Designing a nanobody against UDP-N-acetylmuramate--L-alanine ligase

The chemical problem at this site is that greasy and polar surfaces lie side by side. Strands rich in leucine and valine neighbour a charged helix and loops with exposed backbone, so a binder has to cover hydrocarbon without leaving polar groups short of partners. The target is UDP-N-acetylmuramate--L-alanine ligase from Candidatus Oscillibacter excrementigallinarum, possibly just one domain of it, and the binder is a 121-residue nanobody (VHH). All structures and binding outcomes here are computed, and none has been measured.

Target sequence: MAKELPYKRVVLAFQPHTYSRTAKLFDRFVEELKLADAAIVAEIYAARETNTIGISSGDLCKKVPGSVYCSNLEQVTDRLRAIAQPGDLVLTVGAGDIYRAGEALLKE

Starting nanobody: QVQLVESGGGLVQAGGSLRLSCAASGYTSNFQYMGWFRQAPGKEREGVAAMFTIGNTPLYADSVKGRFTISRDKGKNTVYLQMDSLKPEDTATYYCAAKSKNGGGLDDLHWGQGTQVTVSS

Numbering runs sequentially along each chain, with no antibody scheme. Each mutant is made from, and compared with, the best design so far, which I call the template.

1. The interaction made by the Thr53Phe mutant is predicted to gain strength over the starting design. Thr53, in CDR2, rests against target Leu35, whereas the phenylalanine finds no lasting partner. Elsewhere, binder Tyr33 gains a hydrogen bond to the backbone of target Tyr7. The benefit may be indirect, through how the binder sits, since the ring's own contacts don't explain it. Phe53 joins the template.

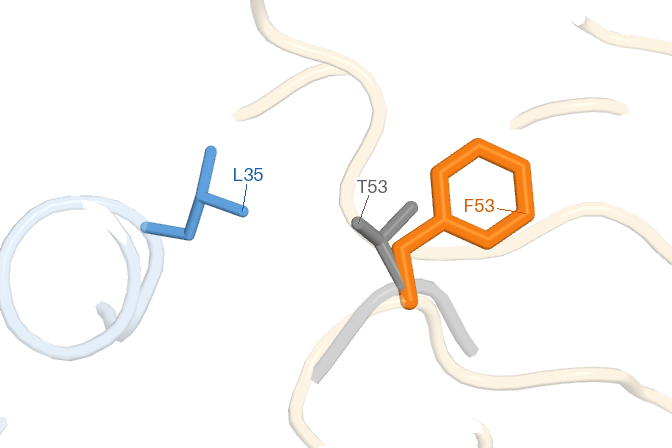
Thr53Phe beside target Leu35, with the old side chain in gray, the new one in orange and target residues in blue. Each close-up shows one of several predicted models, with close polar atoms joined by dashes; the discussion ignores those that don't recur across predictions.

2. In silico, Gln32Lys should lower affinity sharply. Gln32, in CDR1, lies against target Val10 and hydrogen-bonds to target Asp37 and the backbone of Leu35. With lysine, no reliable binding arrangement emerges. A positive charge near an aspartate looks attractive on paper, but lysine probably cannot reproduce the reach and bonding geometry of the amide.

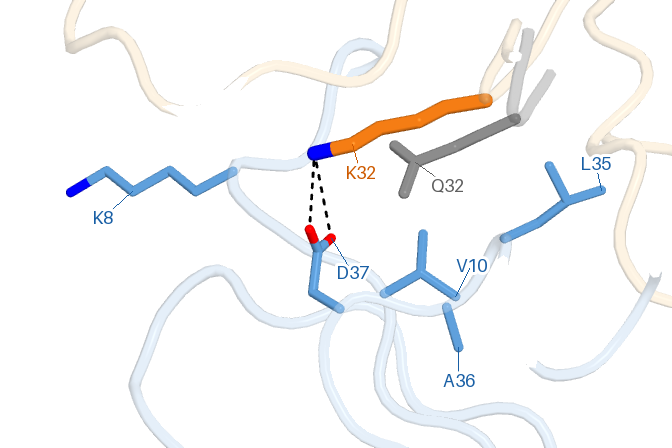
Gln32Lys with target Lys8, Val10, Leu35, Ala36 and Asp37.

3. Gly104Asp, compared with the template, produces roughly equivalent predicted binding. This CDR3 glycine only grazes target Lys8 and Arg9, and the aspartate forms no persistent contact with either. Opposite charges at an exposed edge often gain little, because water already satisfies them. The template keeps glycine.

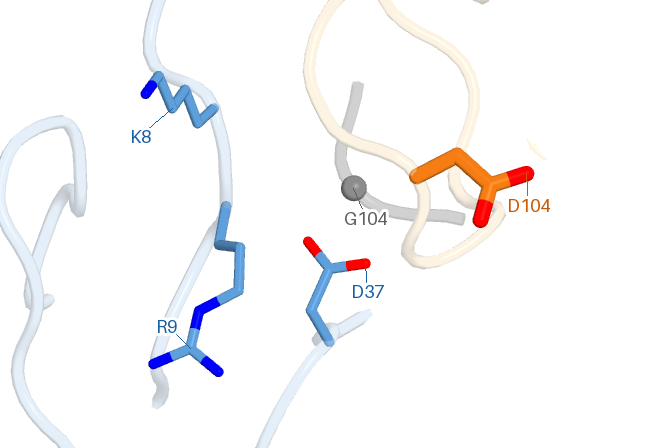
Gly104Asp with target Lys8, Arg9 and Asp37.

4. Where Gln32Arg is made, predicted affinity falls steeply. As with lysine, the complex cannot be placed with any certainty, so there are no new contacts to interpret. Arginine has plenty of hydrogen-bond donors, which suggests that donors alone are not enough. Glutamine's compact fit among target Val10, Leu35 and Asp37 seems to matter, and it stays.

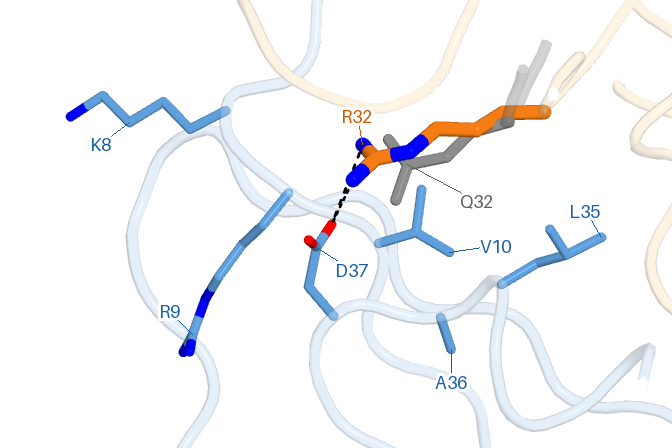
Gln32Arg with target Lys8, Arg9, Val10, Leu35, Ala36 and Asp37.

5. If the template takes Tyr33Ala, it is expected to bind less strongly. This CDR1 tyrosine covers target Leu5 and hydrogen-bonds to the Tyr7 backbone, while alanine merely brushes Tyr7. Binder Gln32 and Lys99 pick up contacts with Tyr7, but binder Phe52 loses target Val10 and binder Leu109 loses target Pro6. The rearrangement apparently cannot make up for the missing tyrosine, which is retained.

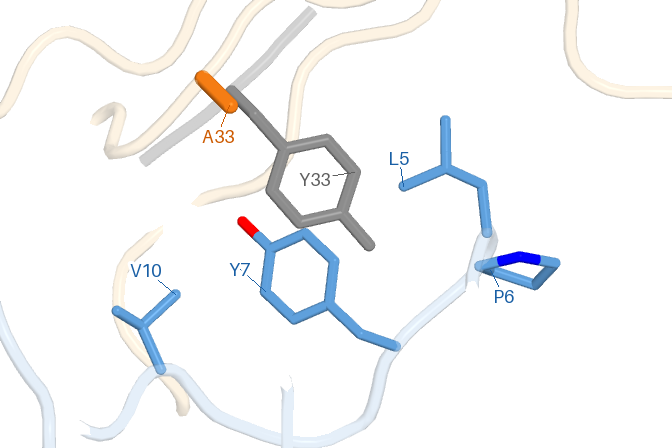
Tyr33Ala with target Leu5, Pro6, Tyr7 and Val10.

6. Carrying Gly55Phe, the binder forms a modelled interaction stronger than the template's. Gly55, in CDR2, offers only a backbone hydrogen bond to target Glu32. Phenylalanine keeps that bond and settles against target Phe14 and Val93 on the strands and Phe29 and Glu32 on the helix. Binder Ile54 also reaches target Val10. The likely gain is burial of a mostly hydrophobic patch that glycine left uncovered. Phe55 is carried forward.

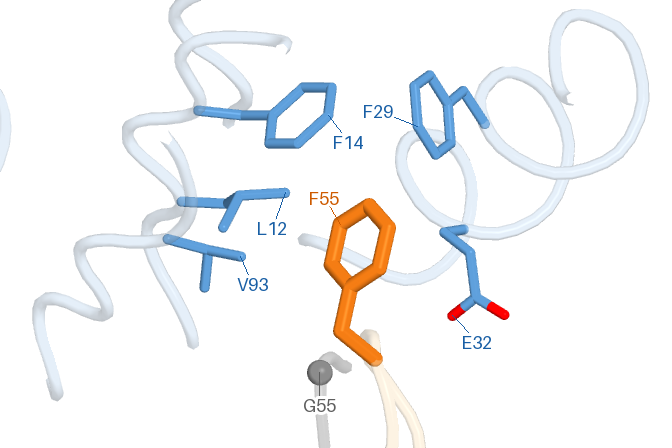
Gly55Phe with target Leu12, Phe14, Phe29, Glu32 and Val93.

7. The interaction made by the Phe52Tyr mutant loses predicted strength against the template. Phe52, in CDR2, touches target Tyr7, Val10, Leu89 and Leu91, of which tyrosine keeps only Val10 and Leu89. Binder Tyr33 also loses its hold on target Leu5 and the Tyr7 backbone, and binder Leu59 leaves target Met1. The hydroxyl plausibly adds bulk and polarity to a tight, greasy spot. The template is unchanged.

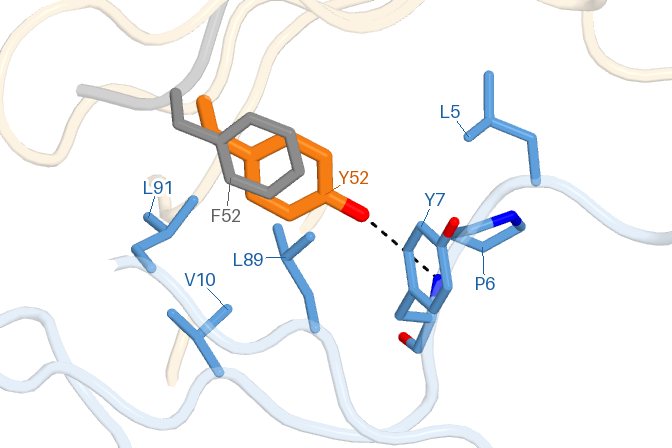
Phe52Tyr with target Leu5, Pro6, Tyr7, Val10, Leu89 and Leu91.

8. In silico, Tyr33Ala on the template that now includes Phe55 should lower affinity. The Leu5 contact and Tyr7 backbone bond give way to glancing contacts with those target residues, and the binder moves on the target. Binder Gln32 and Lys99 again engage Tyr7, and binder Leu109 reaches Leu5. The extra CDR2 contacts do not seem to make the tyrosine dispensable, so it stays.

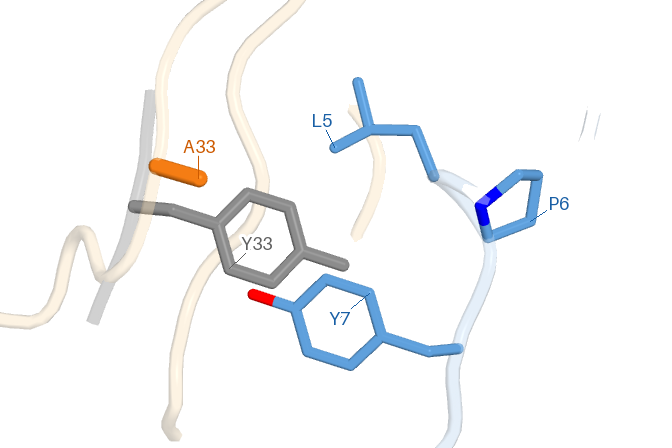
Tyr33Ala with target Leu5, Pro6 and Tyr7.

9. Gly105Tyr produces about the same computed binding as the template. The CDR3 glycine skims target Lys8, and the tyrosine makes no sustained contact with the target. A large ring presumably earns nothing without a surface to lie on. The mutation is not kept.

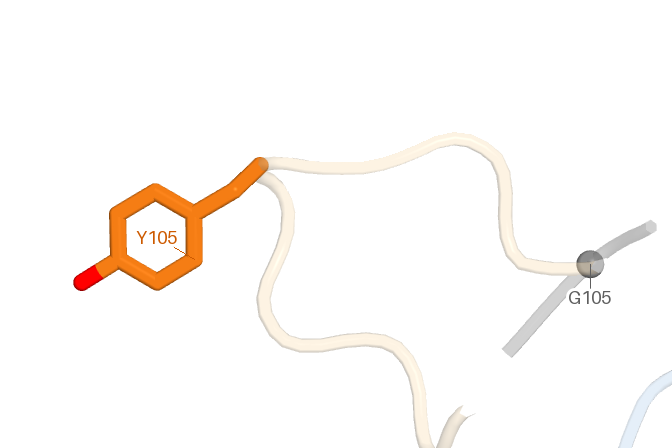
Gly105Tyr, with the old binder laid onto the new pose and no target residue near enough to be drawn.

10. Where Leu106Gly is made, predicted affinity slips. Leu106, in CDR3, leans on target Pro6 and Lys8, and glycine holds neither. Binder Ile54 also loses target Val10. Proline's ring and lysine's hydrocarbon stem both suit a leucine, so lost burial is a likely cause, perhaps along with a floppier loop. Leucine remains.

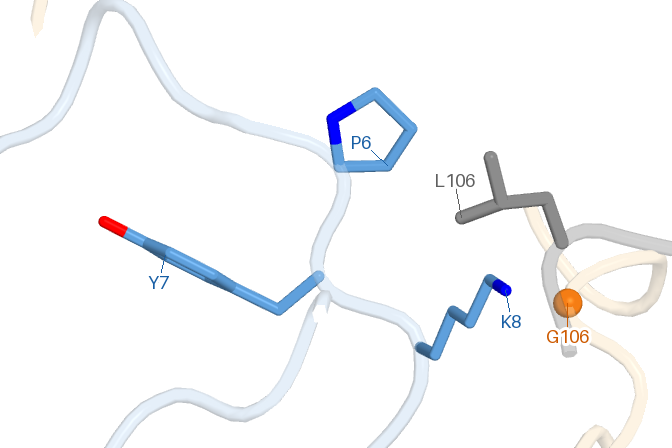
Leu106Gly with target Pro6, Tyr7 and Lys8.

11. If the template takes Phe52Val, it is expected to bind much more strongly. Of the ring's partners, target Tyr7, Val10, Leu89 and Leu91, valine retains only Leu89, so direct contacts don't explain the gain. One reading, consistent with the tyrosine result, is that the spot is crowded and a smaller nonpolar side chain lets its neighbours seat better. Val52 enters the template, in which binder Tyr33 now also touches target Val10.

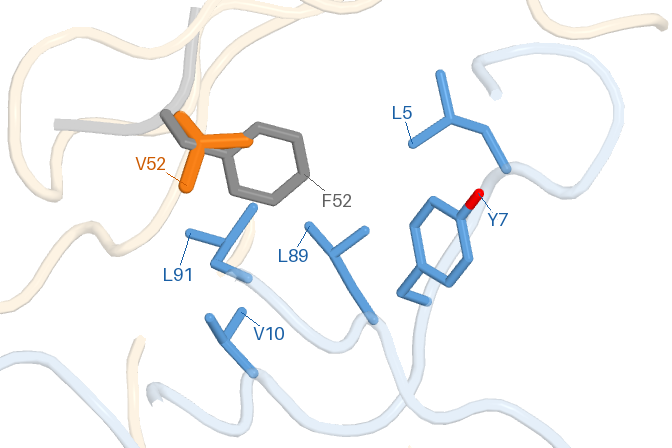
Phe52Val with target Leu5, Tyr7, Val10, Leu89 and Leu91.

12. Carrying Phe55Ile, the binder forms a modelled interaction weaker than the template's. Isoleucine keeps the backbone bond to target Glu32 and the contact with Val93, but no longer lies against Phe14, Phe29 or Glu32. Binder Tyr33 and Ile54 both lose target Val10. Being hydrophobic is apparently insufficient here, and the patch seems to need the reach and flat face of a ring. Phe55 stays.

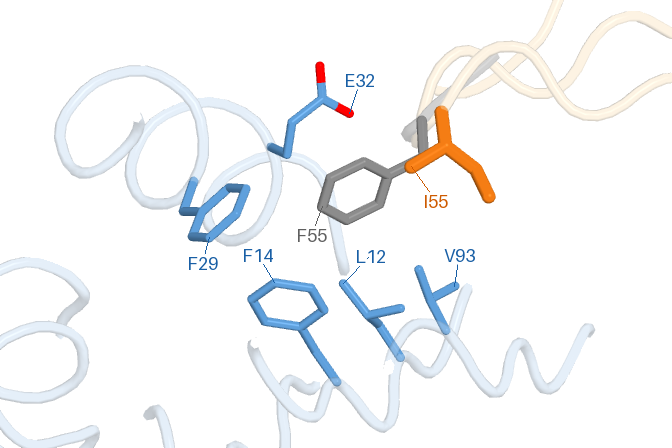
Phe55Ile with target Leu12, Phe14, Phe29, Glu32 and Val93.

13. The interaction made by the Tyr33Val mutant is predicted to lose a great deal of strength. Tyrosine spans target Leu5 and Val10 while bonding to the Tyr7 backbone, whereas valine just grazes Val10. In CDR3, binder Gly105 loses its backbone-to-backbone hydrogen bond with target Lys8, and binder Leu106 comes off Pro6 and Lys8. This suggests that the tyrosine helps hold the target's N-terminal loop where CDR3 can meet it. Valine is not adopted.

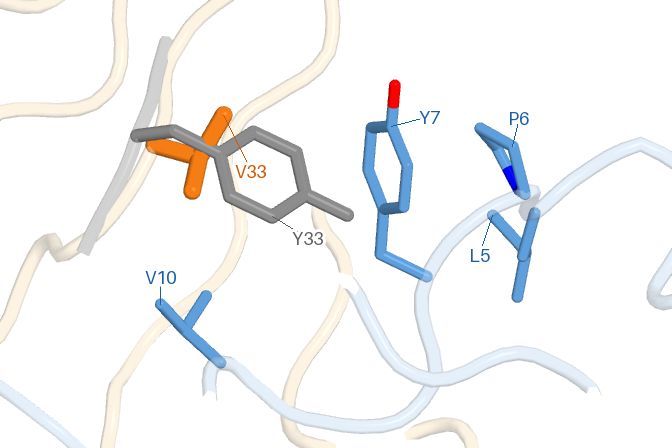
Tyr33Val with target Leu5, Pro6, Tyr7 and Val10.

14. In silico, Tyr33Ala on the template containing Val52 should lower affinity. Alanine gives up the tyrosine's contacts for a faint touch on target Tyr7. Binder Val52 loses target Leu89, and binder Lys101 and Gly105 lose their bonds to the backbones of target Ala36 and Lys8, respectively. Binder Gln32 and Lys99 once more engage Tyr7, a partial compensation not seen with valine that may explain why alanine costs less. Tyr33 is kept.

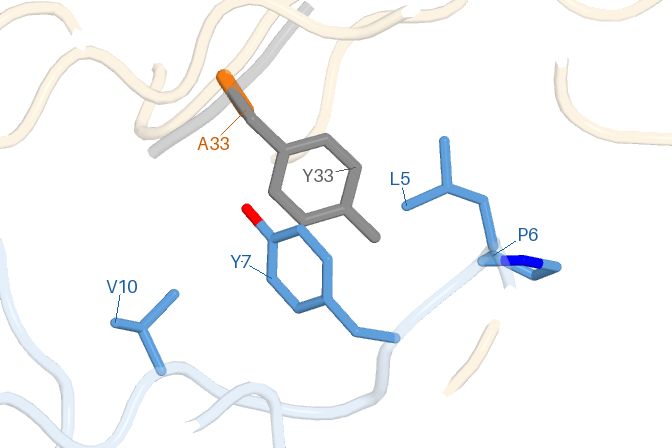
Tyr33Ala with target Leu5, Pro6, Tyr7 and Val10.

15. Gln32Trp, compared with the template, produces far looser predicted binding. Tryptophan lies against target Tyr7 and Val10 but forfeits the hydrogen bonds to Leu35 and Asp37. Binder Tyr33 loses Val10 and its Tyr7 bond, and binder Ala50 loses target Leu5. Taken with lysine and arginine, this points to a position that needs glutamine's size and neutral amide. The template keeps it.

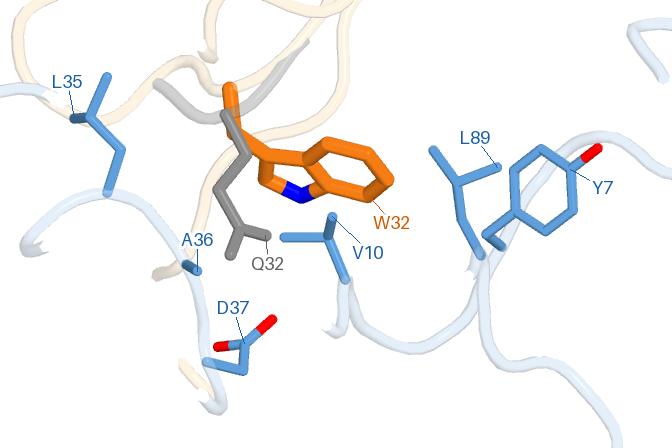
Gln32Trp with target Tyr7, Val10, Leu35, Ala36, Asp37 and Leu89.

16. Where Leu109Asn is made, predicted affinity drops. Leu109, in CDR3, sits against target Pro6, which asparagine scarcely reaches. Binder Tyr33, Ala50 and Val52 also lose target Val10, Leu5 and Leu89, respectively. A polar amide is probably a poor cover for the proline ring, and the loosening appears to spread. Leucine stays.

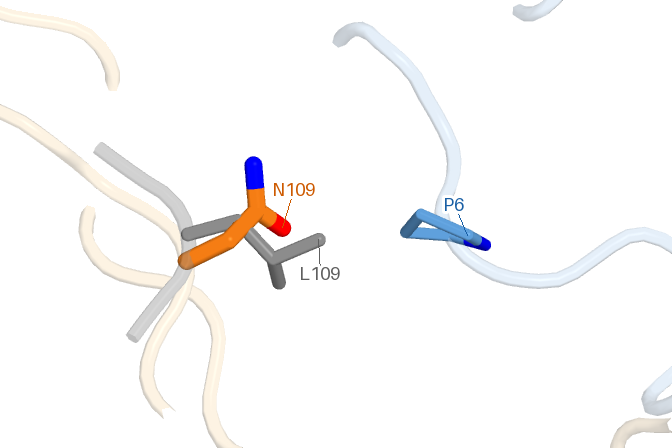
Leu109Asn with target Pro6.

The best design overall is mutant 11, which carries Phe52Val/Thr53Phe/Gly55Phe, all in CDR2. It is predicted to bind far better than the starting nanobody, with a confidently modelled interface.

Final nanobody: QVQLVESGGGLVQAGGSLRLSCAASGYTSNFQYMGWFRQAPGKEREGVAAMVFIFNTPLYADSVKGRFTISRDKGKNTVYLQMDSLKPEDTATYYCAAKSKNGGGLDDLHWGQGTQVTVSS

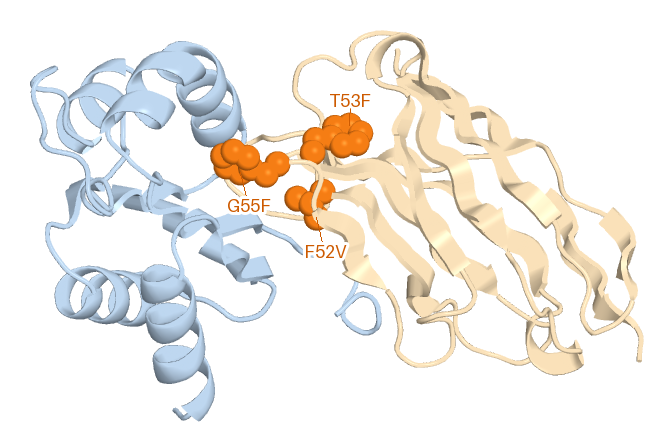
The whole final complex, with the target in pale blue, the binder in pale orange and the side chains that differ from the start as orange spheres.

So what does this target want? In CDR2, the predictions favor an aromatic ring at binder position 55 for the patch around target Phe14, Phe29 and Val93, and a small nonpolar side chain at 52 beside target Leu89. Phe53 is favored for reasons that remain unclear. Binder Ile54, never varied, covers target Val10, Leu12, Leu35, Ala36 and Leu91.

In CDR1, they favor Gln32 for its hydrogen bonds to target Leu35 and Asp37, and Tyr33 for covering target Leu5 and Val10 while bonding to the Tyr7 backbone. In CDR3, they favor leucines at 106 and 109 against target Pro6. Also present but untested are binder Phe37 and Ala50 against target Leu5, and the hydrogen bonds from binder Lys99 and Lys101 to the target backbone.

The predictions argue against positive charge or bulk at binder position 32, small residues at 33, tyrosine at 52, isoleucine at 55, and stripping the nonpolar side chains from 106 or 109. Aspartate at 104 and tyrosine at 105 offer no expected gain. Overall, they favor side chains sized to each hydrophobic patch, with the neighbouring hydrogen bonds left intact.